Mutating a nanobody against a Dabb family protein

The target is a Dabb family protein from Burkholderiaceae: MYLHIVMMAFNKEISPSLRTQFEKWFQNTARDCDGVERFDFVDNQSRTSASYSHALVSVFSSKQALDAYRASAAHSKMMAELGYYIKEIAVLDTDLEQHCRL

The starting nanobody, numbered sequentially along its chain, is: DVQLQASGGGSVQAGGSLRLSCVASQNLPSYVLLGWYRQVPGSQRERVALIADDNTKYAGSVEGRFTISRDNAKNSIYLQMNNLKPEDSAVYYCRAFLNRSYWGQGTQVTVSS

Structure prediction before any mutation:
């Protein structure tokens, strides 16, 4: 299991209609990818790092599945459109199988 | 770490053209989102143009006049700026969207009437 989290800060307030558009872009990107175990666009409810108002929380069956997702034509199209609204991103990619559970 | 080096700025009369270049310190896959931004003193950086693979997006104020492109063999992205106007005067920054944003040091563009 390979974790892919993208924290997003936007350059404007995200209206409900714009949020629906982002969800559609994300869904279209993930729809035809193999090995997608989780793929959620979520609100950040923490007061810490509150400028990062939203996140993509995703889990892939392997690093190869994540790499194929990133290289897809749908992903590149989504990134060009979503990038218009992005002030900043922060990405965590990690192999969940290599970490000691506490 | 990725380092970005921007160049090609200068002074030009209104109606003129400039081509900005940005060289990355390592090869970036074609699907990585890259962009040009600009800033005037006292304002926030604003998006000018974005590219990922063959997908481009422009600010309305520059559409039809500016063209973003990339040359993967040279690890470079470009901004061709035509029909320049005094309001295009700014420091121009290139940006790469990886695990975080990496920014170039900026290059000054000055357009005189």

Every structure and every verdict on binding here comes from computation, not measurement.

Compared with the starting design, our first template, does L50T/D53T improve binding? No, predicted binding declines sharply. In the template's CDR2, Leu50 rests against target Gly83 and Asp53 hydrogen bonds to target Ser76. The mutant cannot be placed reliably on the target, so its contacts are unknown and neither threonine can be singled out.

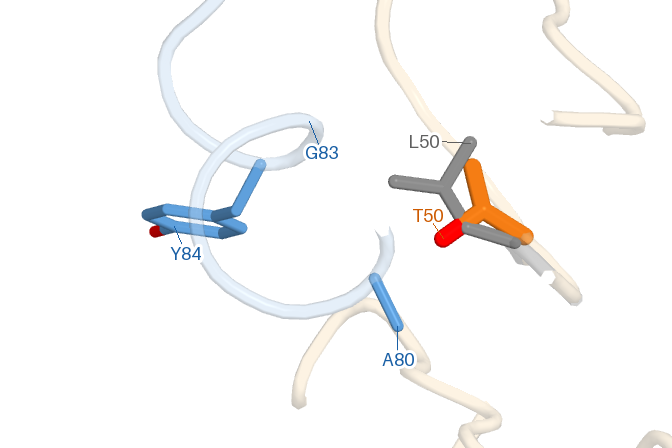
L50T laid onto the template's pose near target Ala80, Gly83 and Tyr84, with the old side chain gray, the new one orange and target residues blue. Here and below, any dashes link polar atoms that lie close in one sampled model; a bond that most other predictions lack is treated as absent in the text.

Does A52H/K57R show enhanced affinity over the template? No, predicted affinity is diminished. In CDR2, Ala52 touches only target Ser76, whereas histidine hydrogen bonds to it and reaches Met79 and Ala80. Arg57 keeps the lysine's salt bridge to target Glu81. The binder's Asp53 loses hold of Ser76, however, and its Asn55 trades target Lys77 for a bond to Ser76. The larger histidine may be displacing its neighbors.

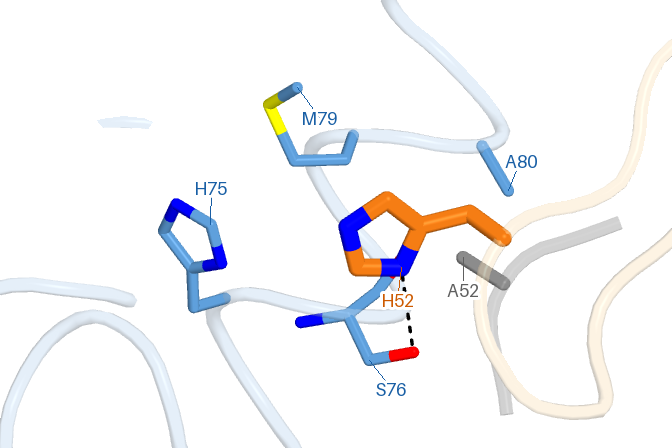
A52H beside target His75, Ser76, Met79 and Ala80.

Would N55Q be a gain or a loss for binding? A predicted gain, and this design becomes the template. Asn55 in CDR2 lies against target Lys77, and the longer glutamine covers Ser76 as well. The binder's Lys57 also settles against target Glu81, while Asp53 lets go of Ser76. The Asp53 hydrogen bond therefore seems dispensable.

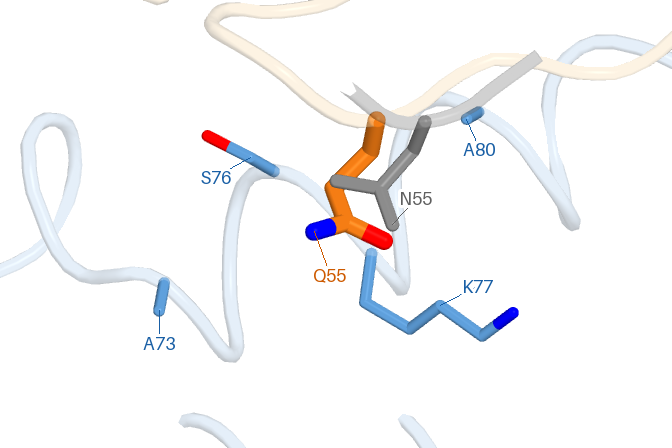
N55Q near target Ser76, Lys77 and Ala80.

Does R95Q/R100W bind better or worse than the template? Worse; predicted binding drops. Arg95 in CDR3 forms a salt bridge with target Glu88 and a hydrogen bond to the Lys87 backbone, while neutral glutamine only grazes Lys87. Trp100 gains packing on target Ala90, where arginine had merely brushed Ile89. Losing the charge pair is a plausible cause, though the two mutations are not separated.

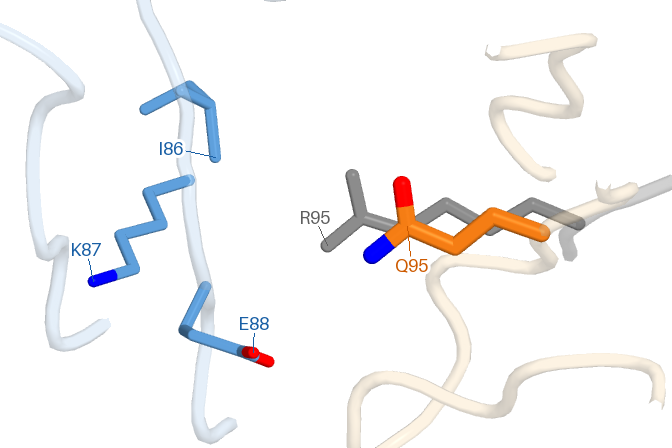
R95Q facing target Ile86, Lys87 and Glu88.

Is K57R on its own a stronger binder than the template, or a weaker one? Neither; it is predicted to bind equivalently, so lysine stays. Both side chains form a salt bridge with target Glu81 and lie against Tyr84, and arginine's added bond to the Glu81 backbone brings no evident benefit. This hints that His52 was the liability in A52H/K57R.

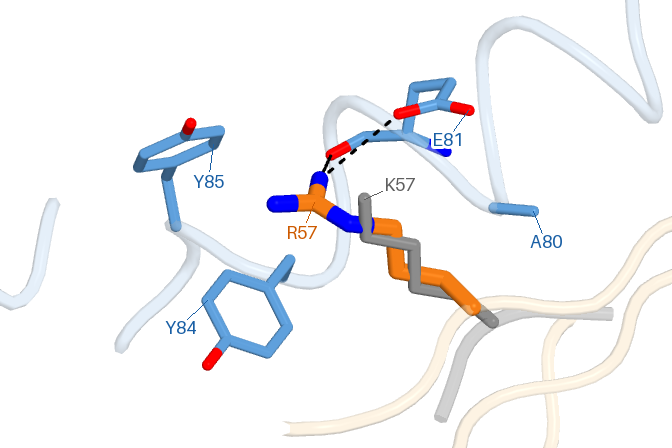
K57R with target Ala80, Glu81, Tyr84 and Tyr85.

Does Y31V improve on the template's binding? No, modelled binding declines. Tyr31 in CDR1 lies across target Arg70 and Ala71, but valine reaches only Ala71. An aromatic ring offers a broad face to an arginine side chain, which a short, branched residue probably cannot replace.

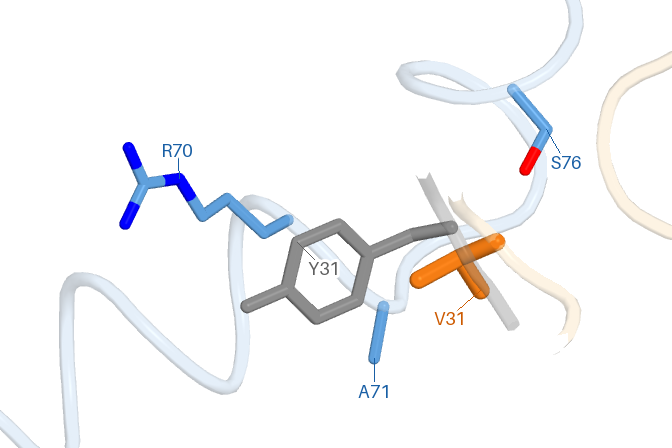
Y31V near target Arg70, Ala71 and Ser76.

Is affinity enhanced in A52P/F97Y? No, it is predicted to be greatly diminished, and no dependable binding pose emerges. In the template, Ala52 touches target Ser76, and Phe97 in CDR3 sits on target Ile86 and Ile89. Proline could distort CDR2, or tyrosine could push a hydroxyl into a greasy patch; this design cannot tell us which.

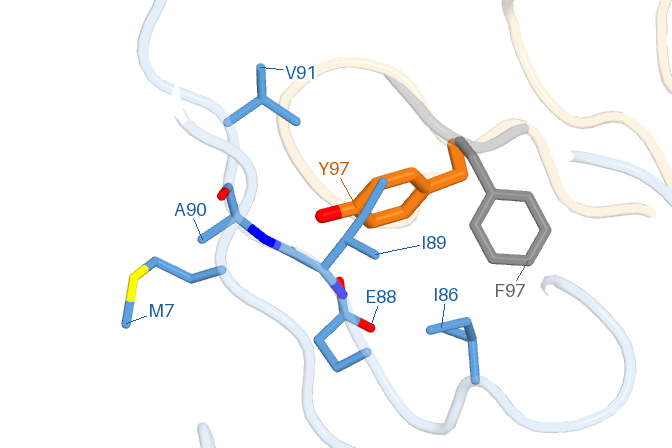
F97Y laid onto the template's pose near target Met7, Ile86, Ile89 and Val91.

Would Q55A/S101G be a gain or a loss? A large predicted gain, making this the new template. Ala55 gives up target Lys77 but stays on Ser76, and the binder's Lys57 now also touches target Ala80. In CDR3, Ser101 had a hydrogen bond to target Glu88, and glycine makes one through its backbone. Smaller residues may let both loops seat more comfortably, but the contacts do not account for so large a gain or assign it to either mutation.

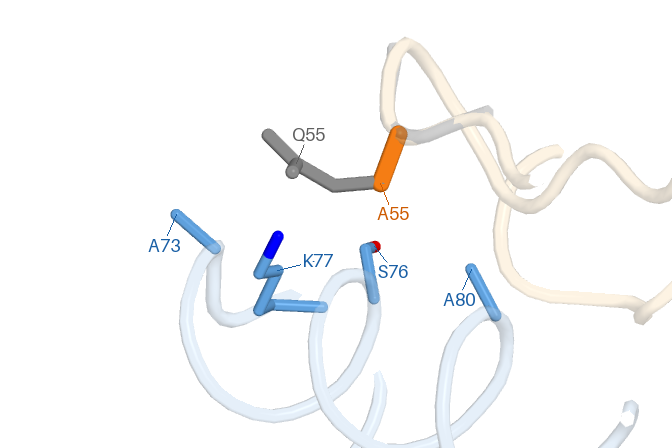
Q55A near target Ser76, Lys77 and Ala80.

Does K57Y bind better or worse than this template? Much worse, by prediction. Lys57 rests on target Ala80 and Glu81 and pairs with the glutamate's charge, whereas tyrosine contacts only Tyr84. Since arginine was tolerated here, the likely requirement is a long, positive side chain.

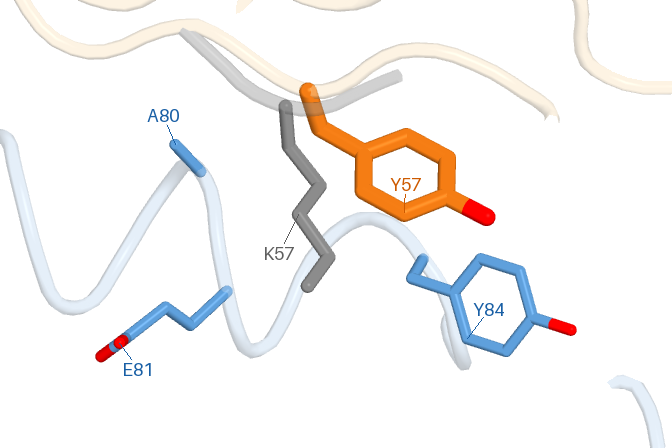
K57Y beside target Ala80, Glu81 and Tyr84.

Which describes R95F, a stronger binder or a weaker one? A far weaker one in the model. Arginine's salt bridge to target Glu88 and its bond to the Lys87 backbone both vanish, and phenylalanine finds no lasting contact. This single mutation shows that Arg95 matters, presumably because an acid and a backbone carbonyl need a charged hydrogen bond donor opposite them.

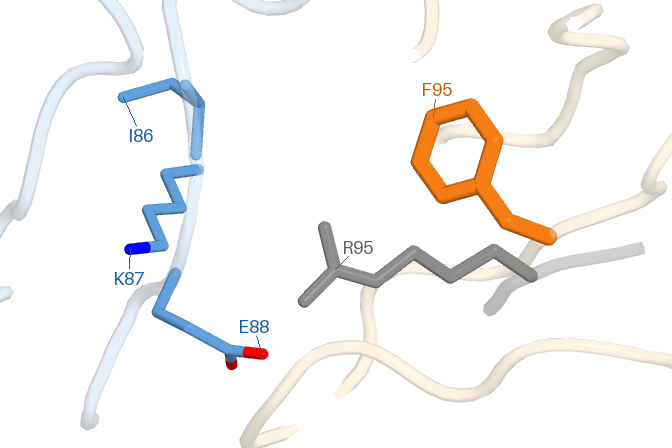
R95F facing target Ile86, Lys87 and Glu88.

Has binding improved with K57R/N99L? No, it is predicted to decline steeply. Arg57 keeps the salt bridge to target Glu81, with its packing shifted toward Tyr84. Leu99 in CDR3 keeps asparagine's backbone hydrogen bond with target Val91, so the contacts explain little. K57R was neutral on an earlier template, which casts suspicion on leucine without proving the case.

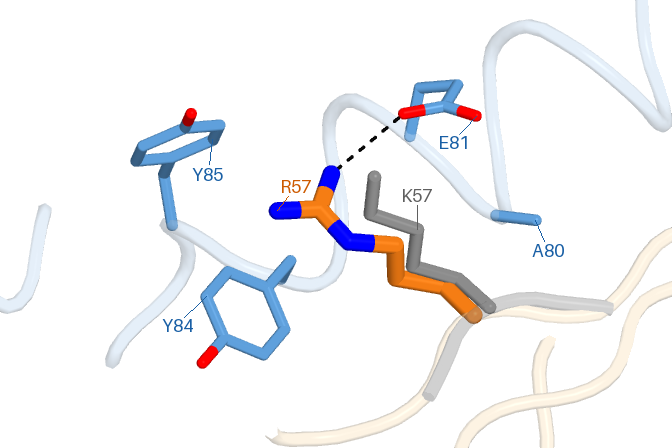
K57R among target Ala80, Glu81, Tyr84 and Tyr85.

Does A52S/N99D show enhanced affinity? Yes, predicted affinity is enhanced, and both mutations enter the template. Ser52 touches target Ser76 just as alanine did, and Asp99 keeps the backbone bond with target Val91. The visible change is elsewhere, as the binder's Tyr31 picks up target His75. Small polar residues may suit these loop positions, but neither mutation can claim the credit alone.

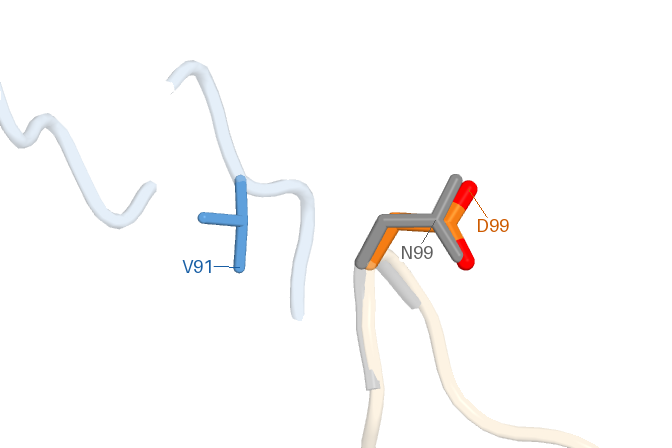
N99D next to target Val91.

Is R100S a gain or a loss? A predicted loss. Arginine and serine both make only glancing contact with target Glu88 and Ile89, so local contacts give no clear reason. The binder's Tyr31 does lose target His75. Arg100 might help indirectly, by shaping CDR3 or by supplying positive charge near Glu88.

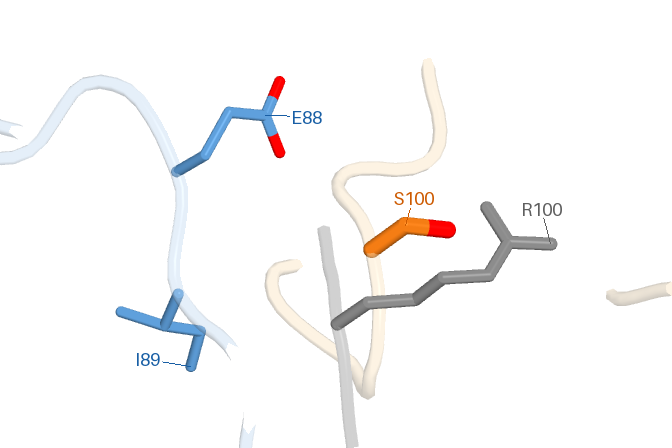
R100S near target Glu88 and Ile89.

Would Y31Q bind better or worse than the template? Worse; expected binding drops. Tyrosine lies against target Arg70 and His75, while glutamine only skims Arg70 and Ser76. A new hydrogen bond from the binder's Ser52 to target Ser76 does not make up the difference. As with valine, the missing ring is the likely problem.

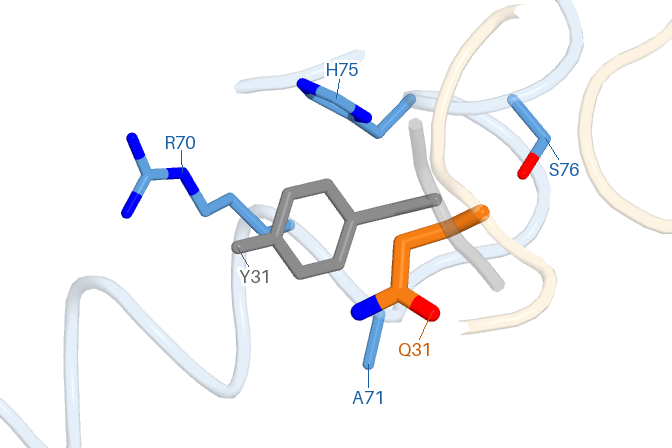
Y31Q near target Arg70, Ala71, His75 and Ser76.

Is S52T/K57H the stronger binder or the weaker? Much the weaker, in the prediction. Thr52 bonds to the backbone of target Ser76 and spreads onto Met79 and Ala80, but the binder's Ala55 and Tyr31 lose Ser76 and His75, respectively. His57, shorter than lysine and mostly uncharged, keeps only target Tyr84. The lost Glu81 salt bridge echoes K57Y, although crowding at position 52 could contribute.

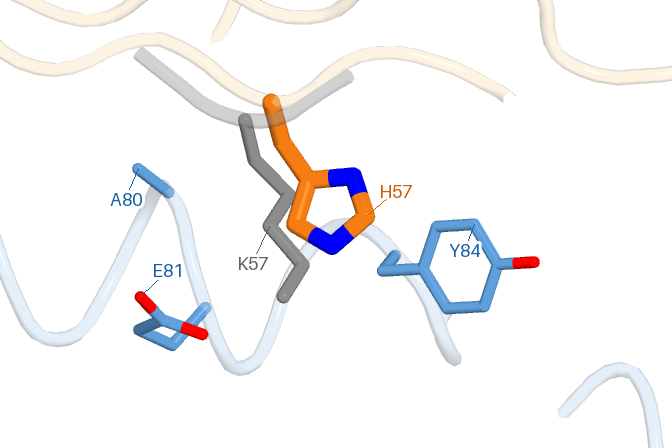
K57H beside target Ala80, Glu81 and Tyr84.

Does Y31D/K57R improve binding over the template? No, computed binding declines. Asp31 touches target Arg70 without forming a salt bridge, and it loses His75. Arg57 retains all of lysine's partners, while the binder's Gly101 loses its bond to target Glu88. Given the earlier results at both positions, removing the ring at 31 is the likelier cause.

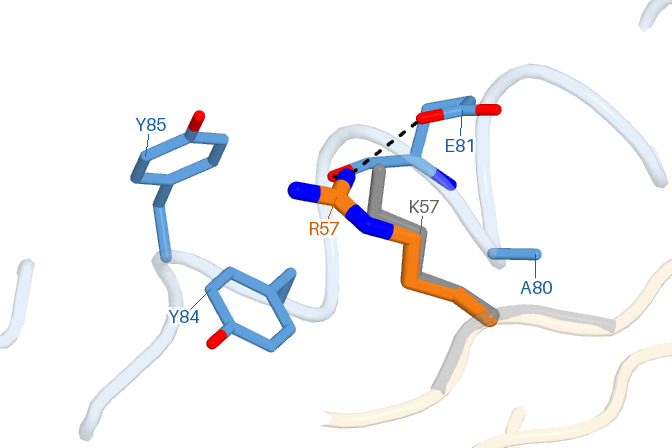
K57R alongside target Ala80, Glu81, Tyr84 and Tyr85.

Does Y31W show enhanced affinity over the template? No, predicted affinity is comparable, and tyrosine stays. Tryptophan lies against target Arg70 but not His75. It holds up where valine and glutamine did not, suggesting that an aromatic face on Arg70 matters more than the His75 contact.

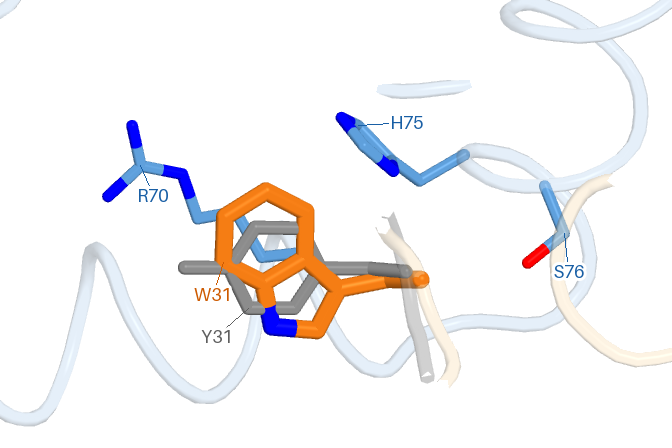
Y31W near target Arg70, His75 and Ser76.

The best design overall is the last template, which carries A52S/N55A/N99D/S101G. It has a confidently modelled interface and is predicted to bind far better than the starting nanobody.

Its sequence is: DVQLQASGGGSVQAGGSLRLSCVASQNLPSYVLLGWYRQVPGSQRERVALISDDATKYAGSVEGRFTISRDNAKNSIYLQMNNLKPEDSAVYYCRAFLDRGYWGQGTQVTVSS

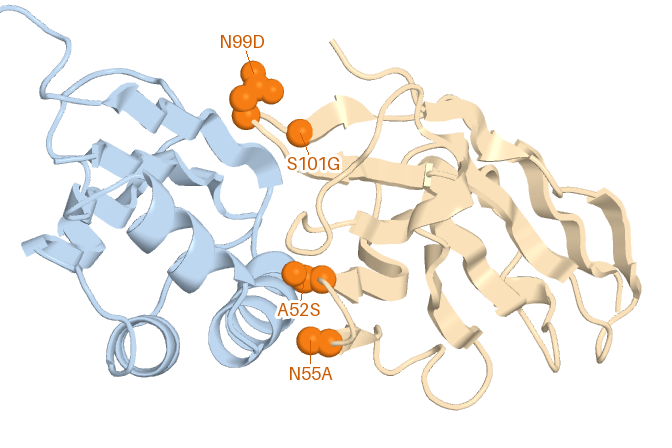
The final complex, with the target pale blue, the binder pale orange and the side chains that differ from the start as orange spheres.

The predictions favor a binder that meets two of this target's glutamates with positive charge. On the helical side, Glu81 wants lysine or arginine at binder position 57. On the strand side, Glu88 and the Lys87 backbone want Arg95. An aromatic at position 31, tyrosine or tryptophan, should cover target Arg70.

Around these anchors, the binder's Phe97 sits on target Ile86 and Ile89, Leu33 on Met79, Leu50 on Gly83 and Tyr84, and framework Arg47 on Tyr84, though none was changed alone. The favored design keeps small residues at 52 and 55 against target Ser76, with Asp99 and Gly101 using their backbones to bond to target Val91 and Glu88. Arg100 is worth keeping despite its slight contact.

The predictions argue against uncharged replacements at 57 or 95 and against removing the ring at 31. Designs with histidine, threonine or proline at 52, leucine at 99, tyrosine at 97 or threonines at 50 and 53 also fare poorly, but those mutations always came in pairs, so the warnings are less certain.